Designing a minibinder against Immunity protein 26

The target is Immunity protein 26 from Paenibacillus, or possibly one domain of it, and the binder is a miniprotein of 91 residues.

Target sequence: MPKKKIESQMGDIFSIAIDDEKFCYGQIVGMDTIVIYDIVVNEGQSIEDITSSSIMFLVHTTDAYIEDGKWHLLGNAPVSENIEFPQYKTYTLDGYVIINHNSNKLRKENKVEETSLTGKKSYTPNVVEEAVKSKFIRNEETPFTQRFLYTK

Starting binder: GLKMMELFIQIKAKNKKGEEKTFVALFEYNESLESKEQVLEQLLEFVKRKMETIKKMKDLESVEIVIVVNDDDLEKLIKKNLNYPVKFKRR

Computed backbone of the complex, before any changes:
Amino acid sequence: MPKKKIESQMGDIFSIAIDDEKFCYGQIVGMDTIVIYDIVVNEGQSIEDITSSSIMFLVHTTDAYIEDGKWHLLGNAPVSENIEFPQYKTYTLDGYVIINHNSNKLRKENKVEETSLTGKKSYTPNVVEEAVKSKFIRNEETPFTQRFLYTK
Amino acid sequence: GLKMMELFIQIKAKNKKGEEKTFVALFEYNESLESKEQVLEQLLEFVKRKMETIKKMKDLESVEIVIVVNDDDLEKLIKKNLNYPVKFKRR
């Protein structure tokens, strides 16, 4: 029997089961953009406690697992105004441009200022699940997990 | 660590006044973590969302989609399932 998918919204709070006992938590904070909070528990957590935690990851992914229920929707909270969204240097066929986290073009590349910027990369929810398990369960600090770290 | 493969897409829309919008996405994927069908679904959703935005442009003149992918099986899957003219490139 097919299940109806839910429609996700900005600010939606969700949980990811990362093993038989533990959960981590995320929030939709932009177009195809989530954060993963630096909190892992084996008991339920209030939205207030979740959103007061530090941000561990900022990741671009689709909302497919939220919509199909594999990541459990818990509620909604305002997106913090203090989130520092990165800018990216991305290739276009007309040269490099600088974009924000919603993929809006800001300007053409300025070589001096933007030589250190990286590209905006998107990942499937399966990759996000591997990242949170690698970080929270296996306590790994590898180039794979480091690509998602928020702390800059 | 995990070796990630890449799928790049650019959508460029122009109106009769010469105004244009350019949308790009770079998807990283790994065949041990997801199927090619999952990567395709992500791409189709991106195209759907951007085409909805493009349909709102006044006096739309042209839409060009370019995809860069070095995975022959994924390229075939995209050709079969993406209902827009697409230019495929390598690199």
């Amino acid at each position: 029997m097919p299940k109806k998918k839910i429609e996700s919204q900005m600010g939606d709070i969700f949980s990811i089961a990362i093993d038989d006992e533990k959960f981590c938590y995320g929030q939709i904070v932009g177009m195809d953009t989530i954060v993963i909070y630096d909190i892992v528990v084996n008991e339920g957590q209030s939205i207030e406690d979740i959103t007061s935690s530090s941000i561990m990851f900022l990741v671009h992914t689709t909302d497919a697992y939220i919509e199909d229920g594999k990541w459990h929707l818990l509620g909604n909270a305002p997106v913090s105004e203090n989130i520092e969204f990165p800018q990216y240097k991305t290739y276009t066929l007309d040269g490099y441009v600088i974009i924000n986290h919603n993929s809006n073009k800001l300007r053409k590349e300025n070589k001096v200022e933007e030589t250190s910027l990286t590209g905006k990369k998107s990942y499937t929810p399966n990759v996000v699940e591997e990242a949170v398990k690698s970080k929270f369960i296996r306590n790994e600090e590898t180039p794979f997990t480091q690509r998602f770290l928020y702390t800059k | 660590g995990l070796k990630m493969m890449e799928l790049f897409i650019q959508i460029k829309a122009k109106n009769k006044k010469g105004e244009e919008k350019t949308f790009v996405a770079l998807f990283e994927y790994n065949e041990s973590l997801e199927s090619k069908e999952q990567v395709l679904e992500q791409l189709l959703e991106f195209v759907k969302r951007k085409m909805e935005t493009i349909k709102k442009m006044k006096d739309l003149e042209s839409v060009e989609i370019v995809i860069v992918v070095n995975d022959d099986d994924l390229e075939k899957l995209i050709k079969k399932n993406l209902n827009y003219p697409v230019k495929f490139k390598r690199r």

The site centres on the target's loop from Lys121 to Thr124, whose backbone pairs with the binder's second strand. The target's Thr90 to Asp94 meets the binder's sheet, while its Thr62, Asn126 and Val127 face the binder's first helix. All structures and outcomes here are computed predictions, untested by experiment. Mutated residues are always the binder's, and the residues they touch are the target's.

1. The first round combines Met4 to Gln, Gln10 to Lys and Leu33 to Asn. Loop residue Met4 rests on Tyr123 and Val127, Gln10 in the first strand hydrogen-bonds to the Leu93 backbone, and helical Leu33 lies against Val127 and Glu130. The combination makes predicted binding weaker, and the binder cannot be placed reliably. Losing hydrophobic cover over the target's Val127 may matter, but the mutations cannot be separated.

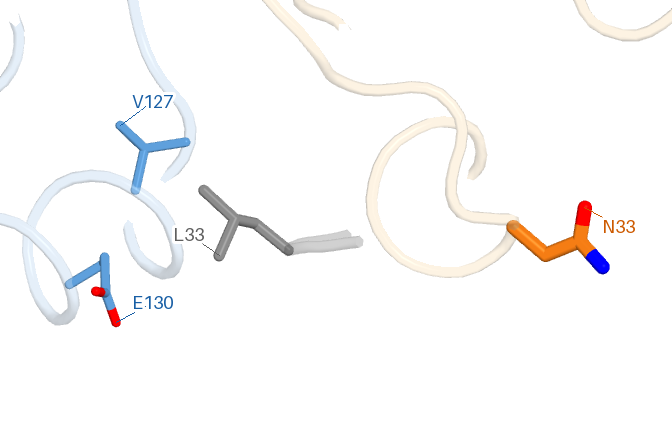
Leu33 to Asn, laid onto the earlier design's pose near Val127 and Glu130, with the old side chain gray, the new one orange and target residues blue. Each close-up shows one of several predicted models, with close polar atoms joined by dashes; the text counts only contacts that most of the models share.

2. Glu28 to Leu changes a second-strand residue that forms salt bridges with Lys121 and Arg147, hydrogen-bonds to Tyr123 and pairs with the Ser122 backbone. As a result, predicted affinity decreases. No dependable pose emerges, so the cause is uncertain, though a branched side chain may fit poorly between the target's Lys121 and Tyr123.

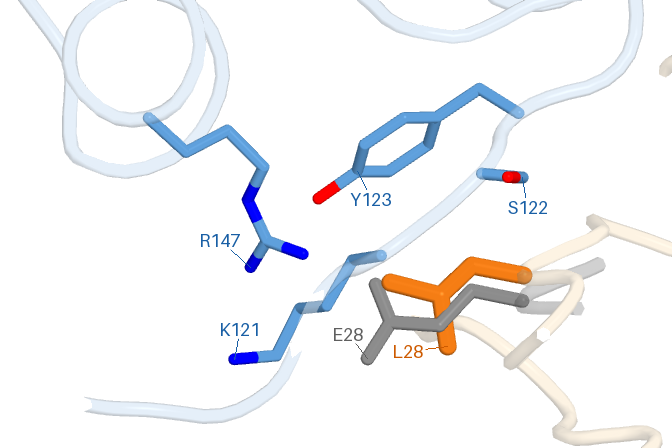
Glu28 to Leu beside the target's Lys121, Ser122, Tyr123 and Arg147.

3. Leu26 to Thr falls on the same strand, where the leucine leans on Lys121 and pairs with the Ser122 backbone. After this mutation, the binder is predicted to hold the target much more tightly than the starting design does, and Thr26 is carried forward. Its own contacts are unchanged, but the binder's Glu6 gains the salt bridge to Lys121 that Glu28 loses, Phe8 reaches Leu93, and Val24 leaves Thr90. Threonine favors strands, and its smaller size may let the sheet settle better.

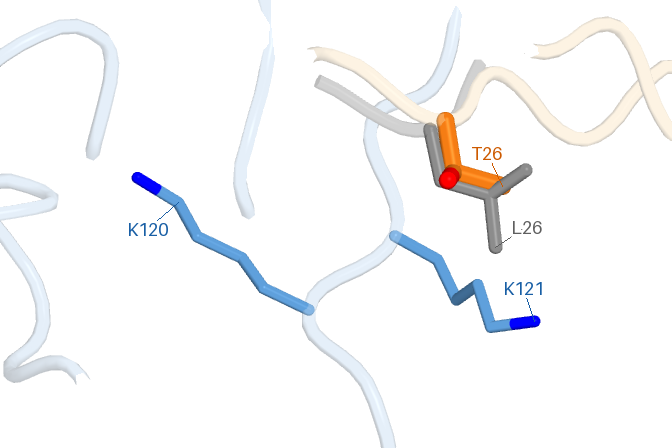
Leu26 to Thr beside the target's Lys120 and Lys121.

4. Phe23 to Tyr adds a hydroxyl to a second-strand residue with no lasting target contact. Predicted binding holds about level, and the mutation is not kept. The tyrosine also stays clear of the target, which probably explains the indifference.

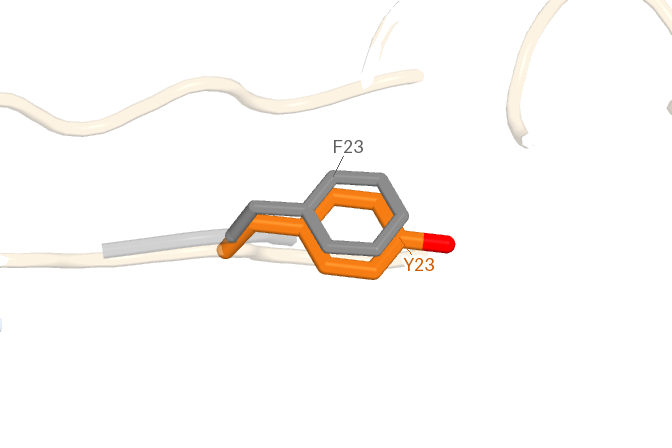
Phe23 to Tyr, with no target residue near enough to draw.

5. Asn30 to Glu puts a charge in the loop after that strand, where the asparagine has no steady partner. This makes predicted binding much weaker and leaves the pose undetermined. The contacts do not explain it, although asparagine can support turn geometries that suit glutamate poorly.

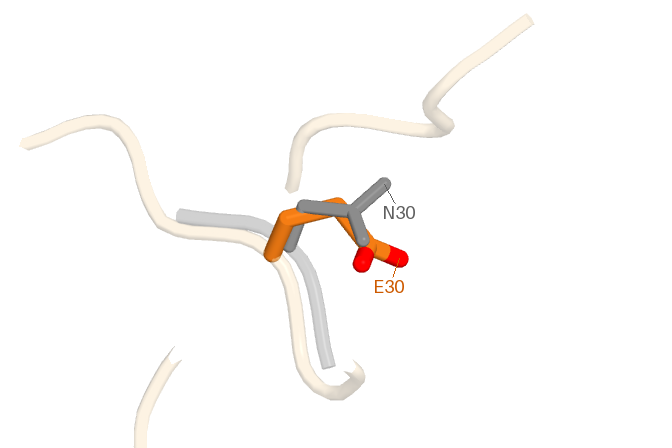
Asn30 to Glu, with no target residue within drawing range.

6. Val24 to Asn replaces a second-strand side chain that now sits against Thr92. As a result, predicted affinity decreases sharply, with no trustworthy placement of the binder. Asparagine is polar and a poor strand former, so it may undermine both the packing and the sheet.

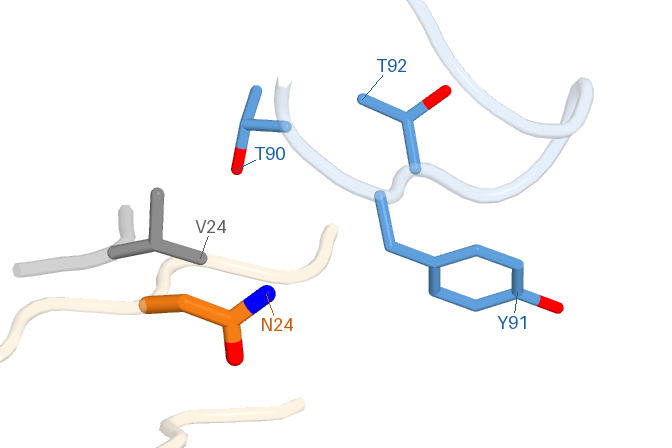
Val24 to Asn beside the target's Thr90, Tyr91 and Thr92.

7. This round combines Phe23 to Tyr, Ser32 to Val and Gln42 to Met. Neither Phe23 nor loop residue Ser32 engages the target steadily, while Gln42, in the first helix, touches Thr124 and hydrogen-bonds to the Tyr123 backbone. Afterwards the modelled grip is tighter than that of the best design so far, and all three are kept. Met42 exchanges the hydrogen bond for packing across Thr62, Tyr123 and Thr124, whereas Tyr23 and Val32 remain off the interface. That makes methionine a plausible contributor, but this round does not isolate it.

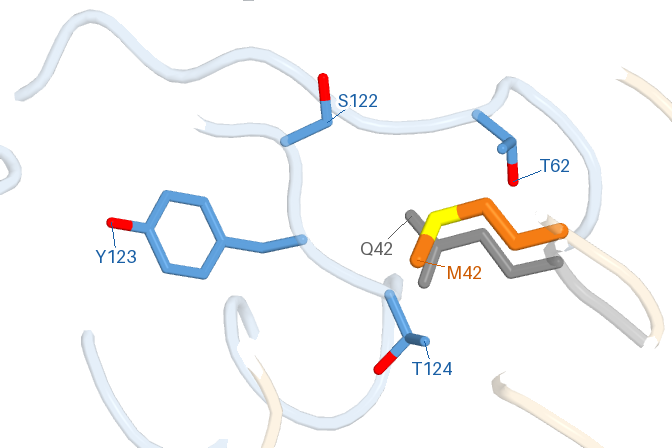
Gln42 to Met among the target's Thr62, Ser122, Tyr123 and Thr124.

8. Tyr23 to Phe, Thr26 to Leu and Met42 to Gln restore starting residues. Tyr23 has no steady partner, Thr26 meets Lys121 and Ser122, and Met42 covers Thr62, Tyr123 and Thr124. Predicted binding worsens greatly. Leu26 makes the same contacts as threonine, and Gln42 recovers its bond to the Tyr123 backbone. Round 3 suggests that losing Thr26 accounts for at least some of the drop.

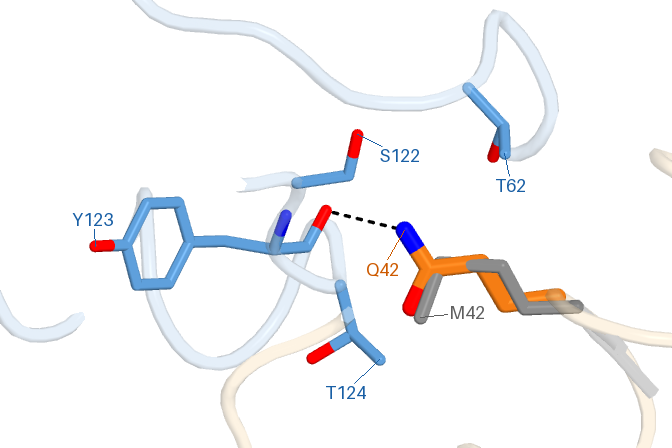
Met42 to Gln near the target's Thr62 and Ser122 to Thr124.

9. Glu34 to Gln neutralizes a first-helix residue that hydrogen-bonds to Thr124 and lies against both it and Asn126. The mutation makes computed binding much weaker. Glutamine keeps the hydrogen bond but loses the packing, and the target's Asn126 bonds to the binder's Leu33 backbone instead of Gln38. With size nearly unchanged, the carboxylate probably helps position this end of the helix.

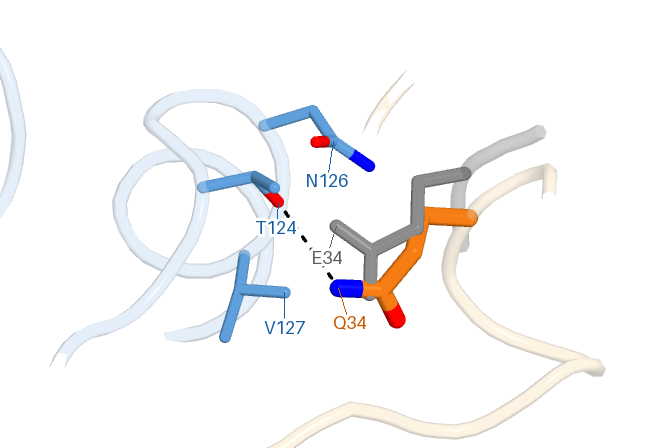
Glu34 to Gln beside the target's Thr124, Asn126 and Val127.

10. Phe8 to Trp, Phe27 to Thr and Glu28 to Tyr all alter the sheet. Phe8 rests on Tyr91 and Leu93, Phe27 on Ser122, and Glu28 engages Lys121, Ser122, Tyr123 and Arg147. As a result of these mutations, expected affinity falls steeply. Trp8 keeps its partners, but Thr27 only grazes Ser122 and Thr124. Tyr28 adds backbone pairing with Thr124 while giving up the salt bridges, and the binder's Glu6 and Thr26 both leave Lys121. Disturbed packing along the paired strand is a possible cause, with no single mutation identifiable.

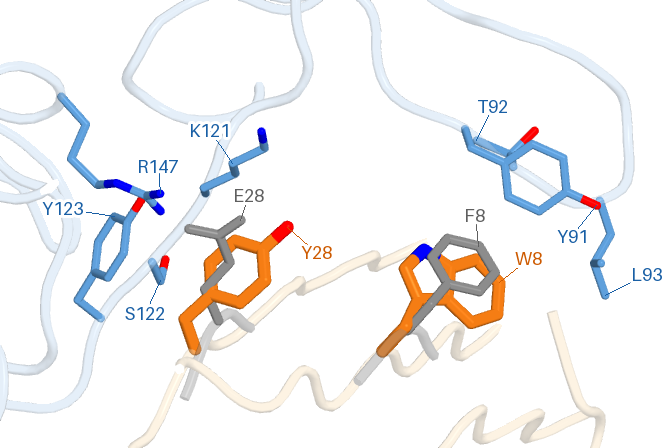
Glu28 to Tyr and Phe8 to Trp, with the target's Tyr91 to Leu93, Lys121 to Tyr123 and Arg147.

11. Glu34 to Asp, Gln38 to Arg and Met42 to Val run along the first helix. Glu34 and Gln38 hydrogen-bond to Thr124 and Asn126 respectively, and Met42 spans Thr62, Tyr123 and Thr124. After these mutations, the predicted hold is looser than that of the best design so far. Asp34 bonds to Thr124 and Asn126, but Arg38 merely brushes Tyr65 and Asn126, and Val42 reaches only Thr62. Thinner contact along the helix may outweigh the retained acid.

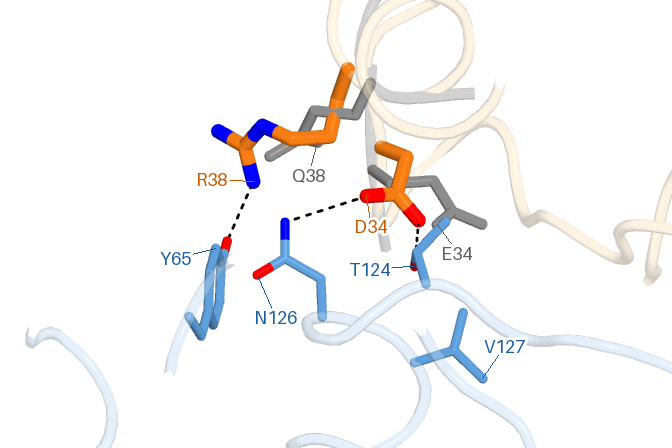
Glu34 to Asp and Gln38 to Arg near the target's Tyr65, Thr124, Asn126 and Val127.

12. Next come Phe8 to Trp, Glu34 to Ala and Gln38 to His, replacing the ring on Tyr91 and Leu93 and the helix's hydrogen bonds to Thr124 and Asn126. Modelled binding worsens markedly. Trp8 gains a bond to the Tyr91 backbone, but Ala34 can only rest against Thr124, and His38 makes glancing contact. Losing the acid at 34 would fit round 9, though the other mutations may contribute.

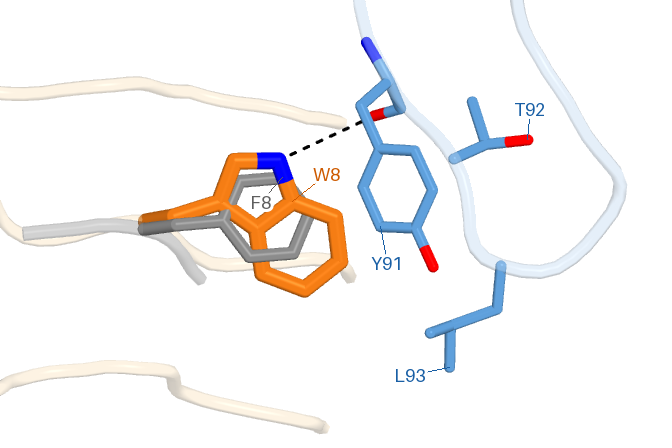
Phe8 to Trp beside the target's Tyr91, Thr92 and Leu93.

13. This round joins Leu2 to Lys, Thr26 to Phe and Met42 to Gln. Loop residue Leu2 touches Phe144, Thr26 meets Lys121 and Ser122, and Met42 lies over Thr62, Tyr123 and Thr124. Together they make predicted binding much weaker, and no convincing complex forms. Bulk at 26 is a suspect, given how leucine fares there, but the other mutations also remove hydrophobic contact.

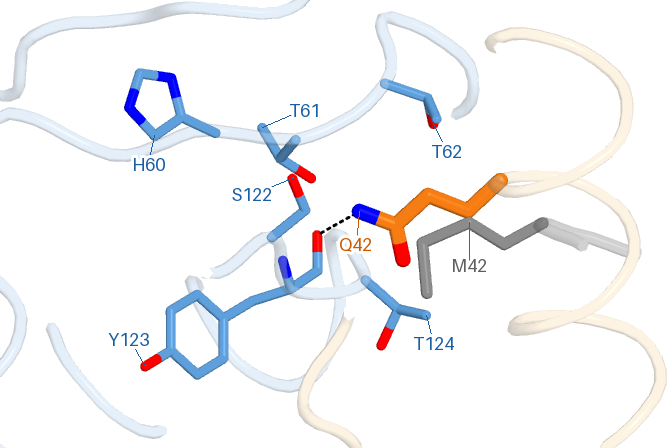
Met42 to Gln between the target's His60 to Thr62 and Ser122 to Thr124.

14. Lys12 to Arg swaps the first-strand residue that forms a salt bridge with Asp94. Predicted affinity holds, and Lys12 stays. Arginine makes the same bridge, suggesting that either positive side chain serves.

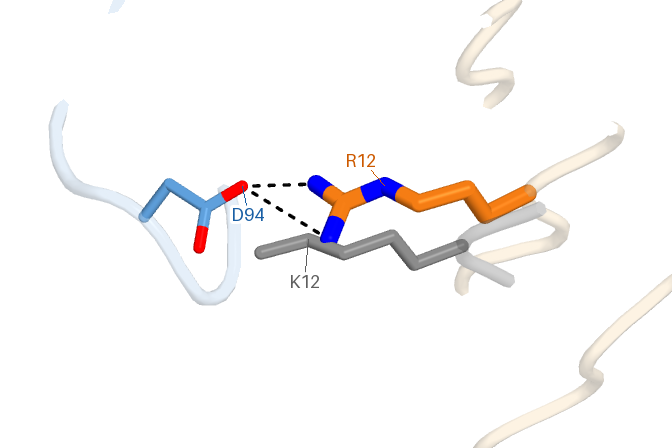
Lys12 to Arg opposite the target's Asp94.

15. Met42 to His places a ring where methionine covers Thr62, Tyr123 and Thr124. After this mutation, the binder is expected to hold on more loosely than the best design so far. Histidine keeps those partners and adds a hydrogen bond to Ser122, but the binder's Glu45 now approaches the target's Glu67. That repulsion, or the cost of burying a polar ring, may outweigh the new bond.

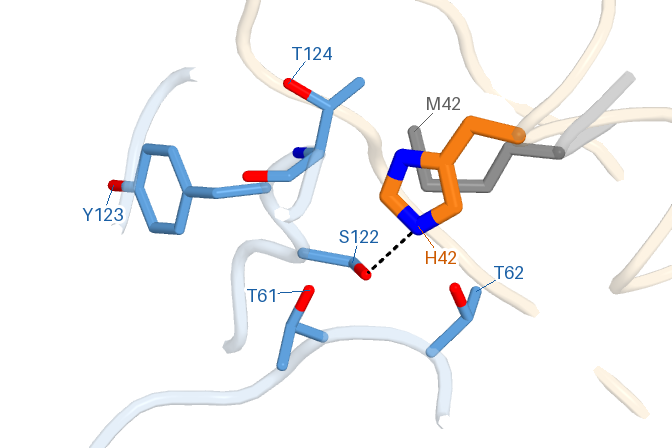
Met42 to His near the target's Thr61, Thr62 and Ser122 to Thr124.

16. Glu28 to Met revisits the strand residue that contacts Lys121, Ser122, Tyr123 and Arg147. Predicted binding improves, and Met28 is kept. The salt bridges go, but packing against Lys121 and Tyr123 remains, and backbone pairing extends to Thr124. The binder's Asn30 now meets Asn126 and Val127, and Glu34 bonds to Tyr65, while Leu2 and Leu33 leave Phe144 and Leu33 leaves Glu130. Since leucine fares worse here, albeit on an earlier design, the gain probably reflects methionine's flexible, unbranched shape more than hydrophobicity alone.

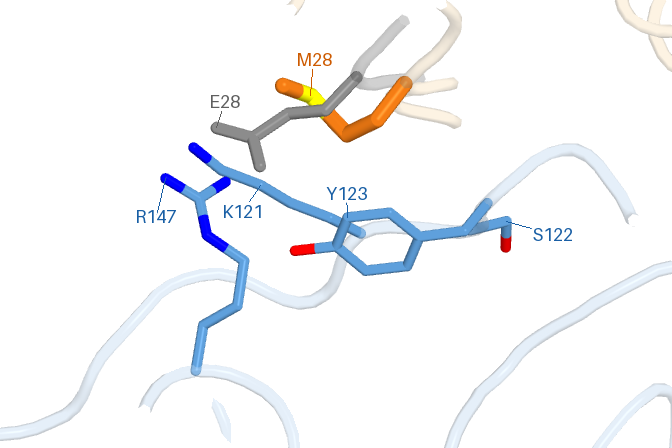
Glu28 to Met beside the target's Lys121, Ser122, Tyr123 and Arg147.

The best design overall comes from round 16 and carries Tyr23, Thr26, Met28, Val32 and Met42. It is predicted to bind far better than the start, with a confidently modelled interface.

Final binder: GLKMMELFIQIKAKNKKGEEKTYVATFMYNEVLESKEQVLEMLLEFVKRKMETIKKMKDLESVEIVIVVNDDDLEKLIKKNLNYPVKFKRR

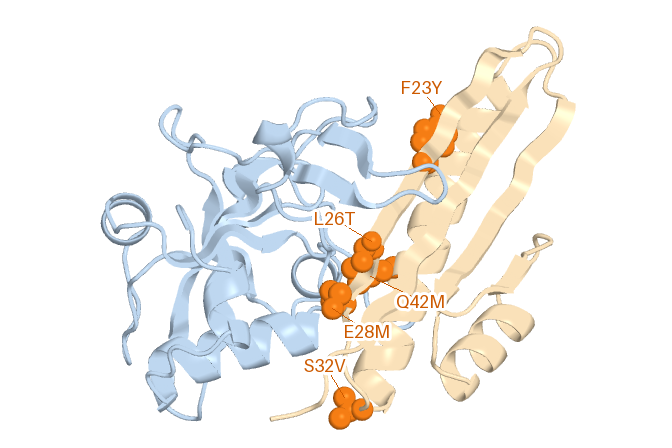
The final complex, with the target pale blue, the binder pale orange and side chains that differ from the start as orange spheres.

The predictions favor a binder strand paired with the target's Ser122 and Thr124, with a small threonine at 26 and a flexible methionine at 28 beside Lys121. On the helix, they favor methionine at 42 over the target's Thr62, Tyr123 and Thr124, and glutamate at 34, which ends up hydrogen-bonded to Tyr65 and salt-bridged to Lys70. The binder's Asn30 and Gln38 supply polar contacts around the target's Asn126.

Elsewhere, the favored design keeps hydrophobic side chains at 4, 8, 24 and 27, against the target's Val127, Tyr91, Thr92 and Ser122 respectively, although only position 24 is tested alone. It also has an acid at 6 for Lys121, a positive residue at 12 for Asp94, and Arg49 for Asp32. The models argue against leucine at 26 or 28, asparagine at 24, glutamate at 30, histidine at 42 and neutralizing Glu34.